# Designing a nanobody against a Dickeya ASCH domain-containing protein

This site on an ASCH domain-containing protein from Dickeya asks a binder to handle mixed chemistry. A target helix presents opposite charges, E50 and R53, beside hydrophobic L57, while a nearby loop combines serines and exposed backbone with P90, F92 and F93. Polar groups covered by a binder need new partners to replace the water they lose.

Target sequence: MKALSIRQSWAWLIVNGYKDIENRSWHTKYRGQVLIHAAATMPTPAEWREAMRVAQLAGAPAIPSFEMMDKGGIVGYATITGTCESSSSPWFFGPVGFMKLSG

Starting nanobody (VHH): QVQLQESGGGLVQAGGSLRLSCAASGSTSSINAMDWDRQAPGKQRELVATIKRDGITVYADSVKGRFTISRDNAKNTVYLQMNSLKPEDTAVYYCNARVFRDDDGTKSYWGQGTQVTVSS

A model of the two together, with the target as the first chain:
Amino acid sequence: MKALSIRQSWAWLIVNGYKDIENRSWHTKYRGQVLIHAAATMPTPAEWREAMRVAQLAGAPAIPSFEMMDKGGIVGYATITGTCESSSSPWFFGPVGFMKLSG
Amino acid sequence: QVQLQESGGGLVQAGGSLRLSCAASGSTSSINAMDWDRQAPGKQRELVATIKRDGITVYADSVKGRFTISRDNAKNTVYLQMNSLKPEDTAVYYCNARVFRDDDGTKSYWGQGTQVTVSS
Repeated sequence: MKALSIRQSWAWLIVNGYKDIENRSWHTKYRGQVLIHAAATMPTPAEWREAMRVAQLAGAPAIPSFEMMDKGGIVGYATITGTCESSSSPWFFGPVGFMKLSG
Repeated sequence: QVQLQESGGGLVQAGGSLRLSCAASGSTSSINAMDWDRQAPGKQRELVATIKRDGITVYADSVKGRFTISRDNAKNTVYLQMNSLKPEDTAVYYCNARVFRDDDGTKSYWGQGTQVTVSS
């Protein structure tokens, strides 16, 4: 099974079903379940605020503190159903979006 | 590196309209989304409108139907048309440019902000 490494808090948003698109600079032909690996790296305050900004726009709940999140390993799974270069999702910025269905 | 300059703020009576502009310079081809945020006194900064590279827009519920974000690519300028203004819209409005990073991060470049004051 393939794994995708994602920084917190974005990984938490994906595995809990709030963030429906992962942004990358490349397409993939892979479809199916993928393990979500959360990096242990502490995000900068600016990176953290960015996630909160987008979560607010998307109507997601308050994001827990980084301390409360699992990290440095597999934190859940998601399913890649396709990729896109355009989307109305508030989570899509591009240039490519990996579309997922909850984990 | 992206530089942003907002303009168009001012004092307006409730029910009025105002158009904000944000001129971008520098590495503008790397911008994936342009945003307008606002921050009222004593409140947290709020993302109110975004326009993506593909032209799709997203709005906060508090401004839907009243605010319109648009872009003129020839001028590297993004606009916020604000109609039916309310005193609650009083805030400093900031322009933001988001540049994608490969590990699902973004880098934001911020303008200095422009004051909008809506009198009752």

Residues are numbered sequentially along each chain, not by an antibody scheme. All structures and binding effects here are computed and remain untested by experiment. Each variant is compared with its parent, the best design up to that point.

## V58I

Introducing V58I in CDR2 is predicted to leave binding intact. Isoleucine lies against target L57 and P90 just as valine does, so its extra carbon finds no new partner. The parent keeps valine.

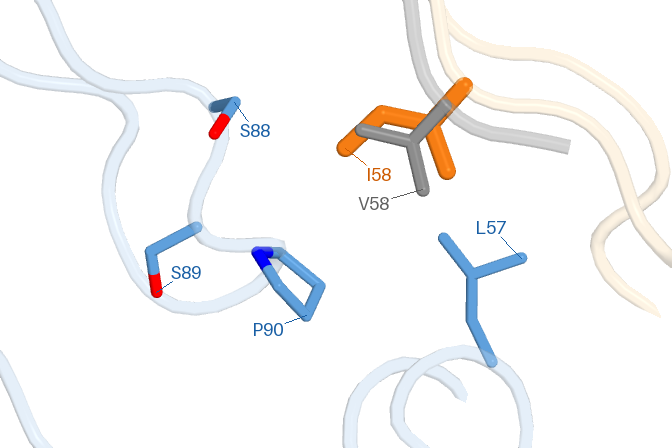
V58I beside target L57 and P90, with the old side chain gray, the new one orange and target residues blue. Dashes in these pictures mark polar contacts in a single prediction; some don't hold up in repeat predictions, and the text doesn't count them.

## R98L

With R98L in CDR3, predicted affinity falls sharply. The parent's arginine forms a salt bridge with target E50 and rests against F93, despite the like charge of R53 nearby. Leucine cannot pair with E50, a plausible cause, but the variant has no reliable modeled pose to confirm this. Arginine stays.

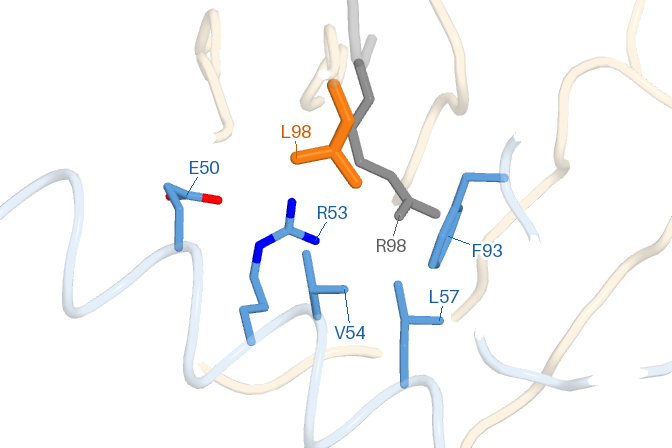
R98L near target E50, R53 and F93.

## N32Y

With N32Y in CDR1, modeled binding weakens greatly. Asparagine and tyrosine both touch target F93, so the contacts do not explain the loss, though the ring may be too bulky here. The edit is dropped.

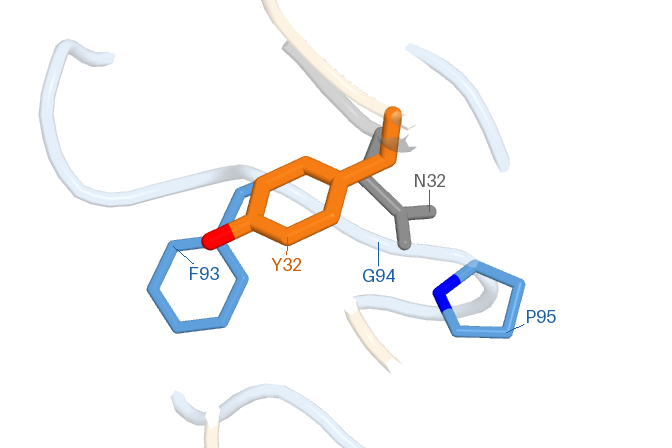
N32Y beside target F93, G94 and P95.

## T106P

Under T106P in CDR3, the interface is expected to become stronger. Threonine contacts only target F93, whereas proline also reaches W10 and E50. Its ring suits aromatic neighbors and may stiffen the loop in a useful shape.

Nearby, binder D103 and D104 gain salt bridges with target R24 and R7, respectively. D104 also leaves the like-charged target E22, giving up a hydrogen bond to the N23 backbone. This variant becomes the parent.

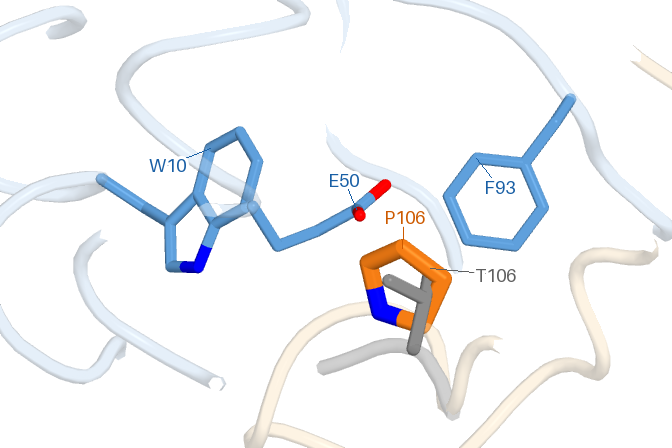
T106P among target W10, E50 and F93.

## D102E

Introducing D102E in CDR3 raises predicted binding. In the parent, aspartate only grazes target S25, while glutamate hydrogen-bonds to both S25 and W26. The extra methylene probably brings the carboxylate within better reach, outweighing the loss of binder D103's salt bridge with target R24. The edit is carried forward.

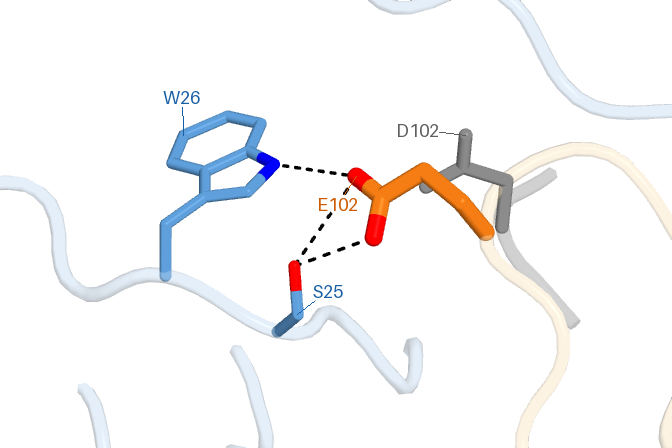
D102E beside target S25 and W26.

## Y59H

With Y59H in CDR2, affinity will probably stay put. Either ring sits at the fringe of the interface, hardly meeting target L57. Binder D54 loses its hydrogen bond to the target S87 backbone at no evident cost. The parent is unchanged.

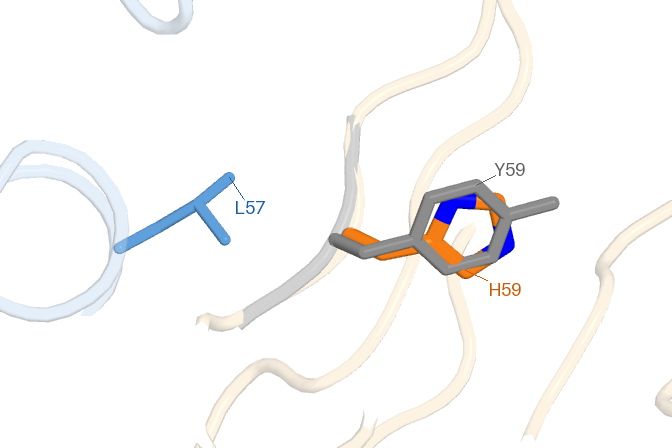
Y59H near target L57.

## N96Y

With N96Y in CDR3, computed binding drops steeply. Asparagine hydrogen-bonds to target R53, while tyrosine merely leans against it. Binder N32, R98 and P106 gain contacts, but in CDR2, K52, D54 and V58 lose contacts with the target's S87–F92 stretch. The large ring may keep the binder from seating properly. Asparagine stays.

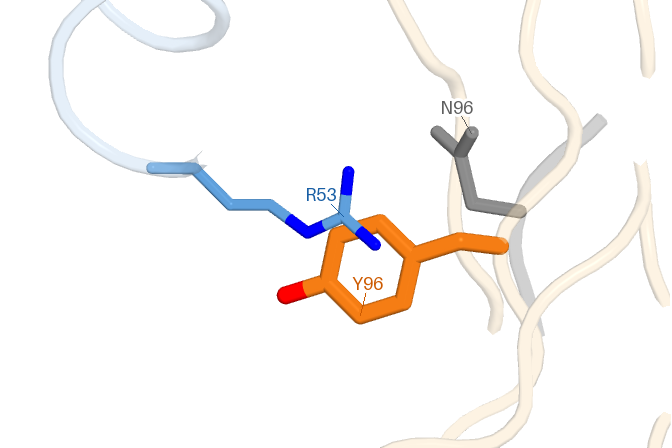
N96Y beside target R53.

## V99I

Under V99I in CDR3, the modeled interface becomes neither stronger nor weaker. Both side chains make only glancing contact with target F93, so the added carbon seems to have little to bury against. The edit is not kept.

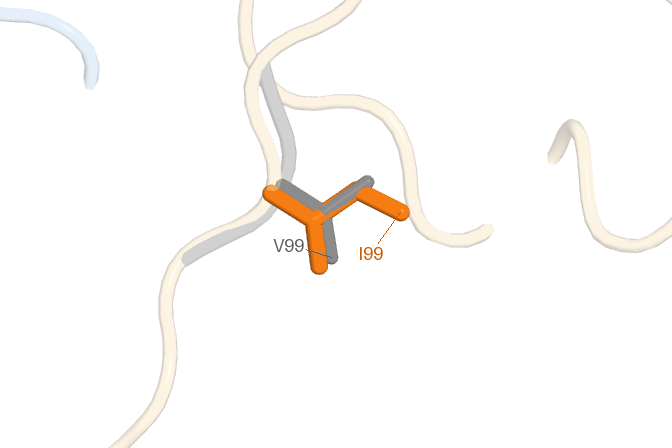
V99I, with no target residue close enough to be drawn.

## E102Y

Introducing E102Y is predicted to lower binding substantially. Tyrosine rests against target S25 but loses glutamate's hydrogen bonds to S25 and W26. Together with the aspartate comparison, this suggests that the position rewards a well-placed hydrogen-bond acceptor more than size. Glutamate stays.

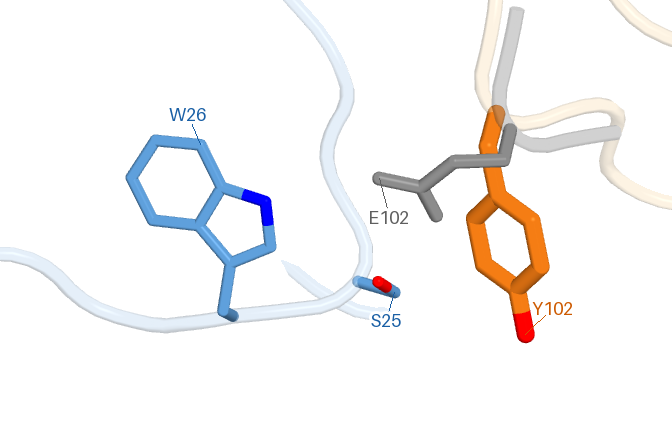
E102Y beside target S25 and W26.

## V58L

In the event of V58L, predicted affinity remains about level. Leucine meets target L57 and P90 as valine and isoleucine do, so this hydrophobic patch appears indifferent to where the side chain branches. The parent keeps valine.

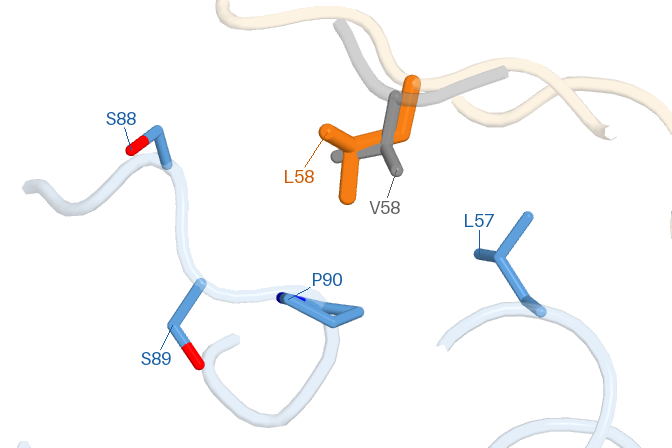
V58L beside target L57 and P90.

## K52F

With K52F in CDR2, modeled binding becomes much weaker. Lysine hydrogen-bonds to the backbone of target S87, S89 and F92, an arrangement well suited to an ammonium group among carbonyls. Phenylalanine touches S86, S87 and F92 but cannot donate these bonds.

The binder also shifts. Its N32 gains contacts along target F93–P95, but D35 and D37 lose their salt bridges with target R53, and L47 loses touch with that arginine too. The lysine therefore seems to anchor the whole pose, and it is retained.

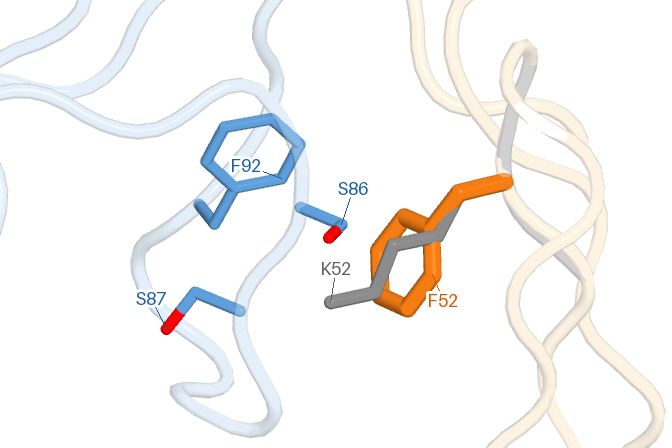
K52F near target S86, S87 and F92, with the old binder laid onto the new pose.

## V58M

Under V58M, the interface is expected to weaken. Methionine contacts the same target L57 and P90, so the contacts leave the decline unexplained. One possibility is that its flexible, unbranched chain costs more to hold in place than valine, isoleucine or leucine. The edit is dropped.

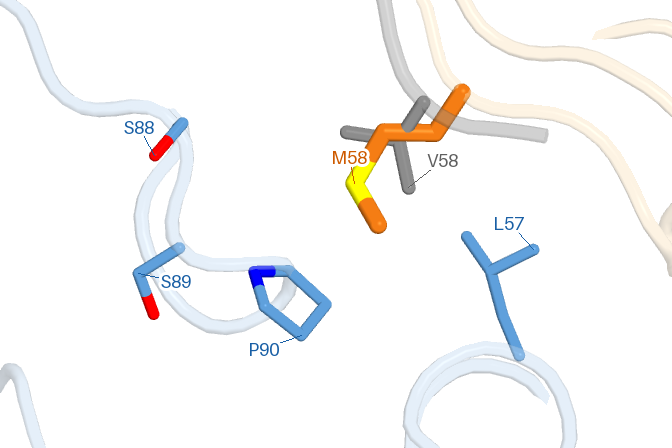
V58M beside target L57 and P90.

## I56F

Introducing I56F in CDR2 leaves predicted binding essentially unchanged. Both residues lie along target S87 and S88, which can apparently accommodate a ring but offer it little hydrophobic surface. Isoleucine stays.

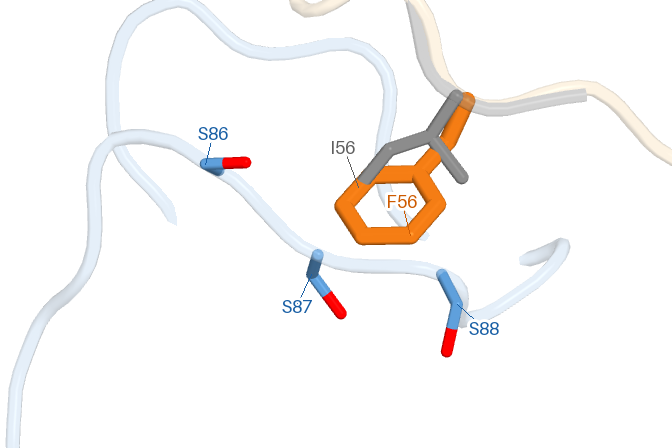
I56F alongside target S86, S87 and S88.

## K52R

With K52R, affinity will probably decrease severely. The variant has no dependable modeled pose, so arginine's contacts are unknown. Its broad, flat guanidinium group may not fit where lysine's compact tip meets the backbone of target S87, S89 and F92. Positive charge alone seems insufficient, and lysine stays.

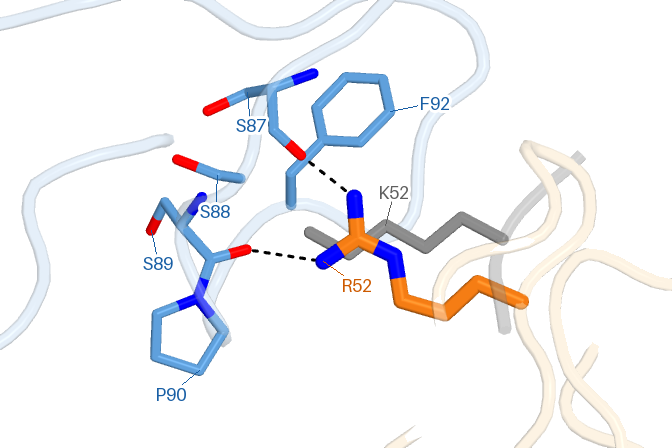
K52R by the target loop from S87 to F92.

## G105N

With G105N in CDR3, computed binding improves. Glycine scarcely reaches target W10, whereas asparagine hydrogen-bonds to it and nestles against both W10 and E47. Neighboring binder D104 gains a salt bridge with target K19 and a hydrogen bond to the N23 backbone.

These gains appear to outweigh the hydrogen bonds lost from binder D54, E102 and S108 to target S87, S25 and E50, respectively. This variant becomes the parent.

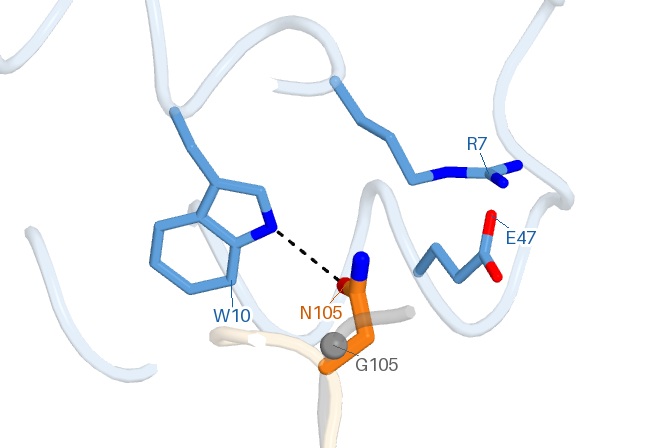
G105N near target R7, W10 and E47.

## P106Y

Under P106Y, the predicted interface becomes far weaker. Proline contacts target E50 and F93. Tyrosine keeps F93, leaves E50 and hydrogen-bonds to N23 and the G94 backbone. Binder R98 and D103 also gain contacts, but N32 and F100 lose theirs with target F93, and D104 no longer rests against target K19.

The large ring may disturb the fit around F93, and like threonine it lacks proline's backbone constraint. Proline stays.

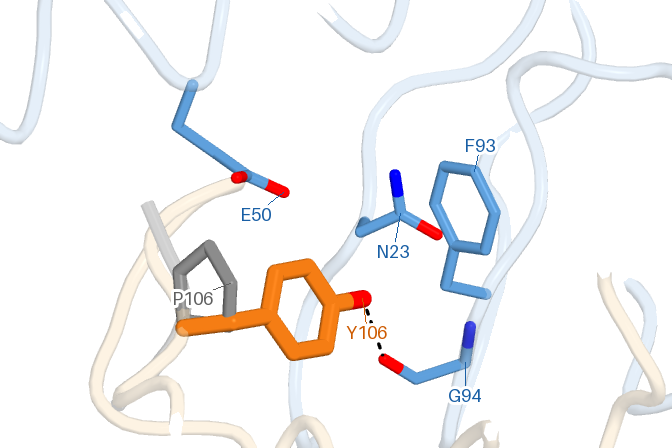
P106Y among target N23, E50, F93 and G94.

## The resulting design

The best design combines T106P, D102E and G105N, all in CDR3. It is predicted to bind far better than the starting nanobody, and its interface is modeled with confidence.

Final sequence: QVQLQESGGGLVQAGGSLRLSCAASGSTSSINAMDWDRQAPGKQRELVATIKRDGITVYADSVKGRFTISRDNAKNTVYLQMNSLKPEDTAVYYCNARVFREDDNPKSYWGQGTQVTVSS

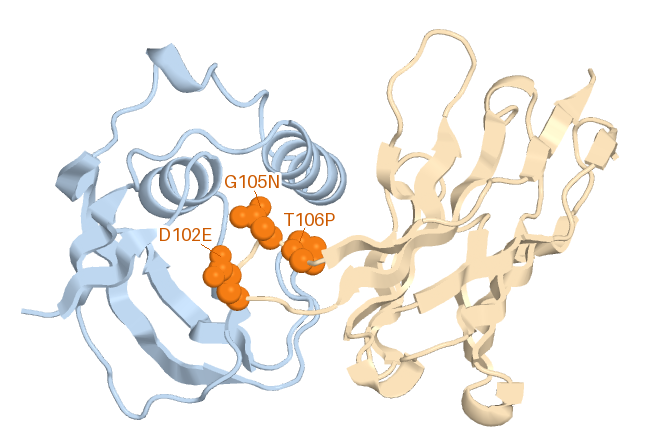
The final complex, with the target pale blue, the binder pale orange and side chains that differ from the start as orange spheres.

## What this target wants from a binder

The predictions favor lysine at binder position 52 to engage the backbone of the target's serine-rich loop. Around target R53, they favor a small polar residue at binder position 96. Binder D35 and D37 pair with that arginine, L47 and W110 flank it, and F100 covers target N23–S25, F93 and P95, although none of these binder residues is varied here.

In CDR3, the models prefer proline at 106 against target E50 and F93, asparagine at 105 against target W10, glutamate at 102 and arginine at 98. The last two preferences rest on earlier parents, since the final model no longer shows binder E102 bonded to target S25 or binder R98 paired with target E50.

Binder position 58 suits a branched aliphatic side chain better than methionine, while 56, 59 and 99 tolerate the edits tried without predicted gain. The predictions argue against aromatic rings at 32, 52, 96, 102 and 106, leucine at 98 and arginine at 52. Overall, they favor modestly sized side chains that extend CDR3's contacts while leaving the polar anchors in place.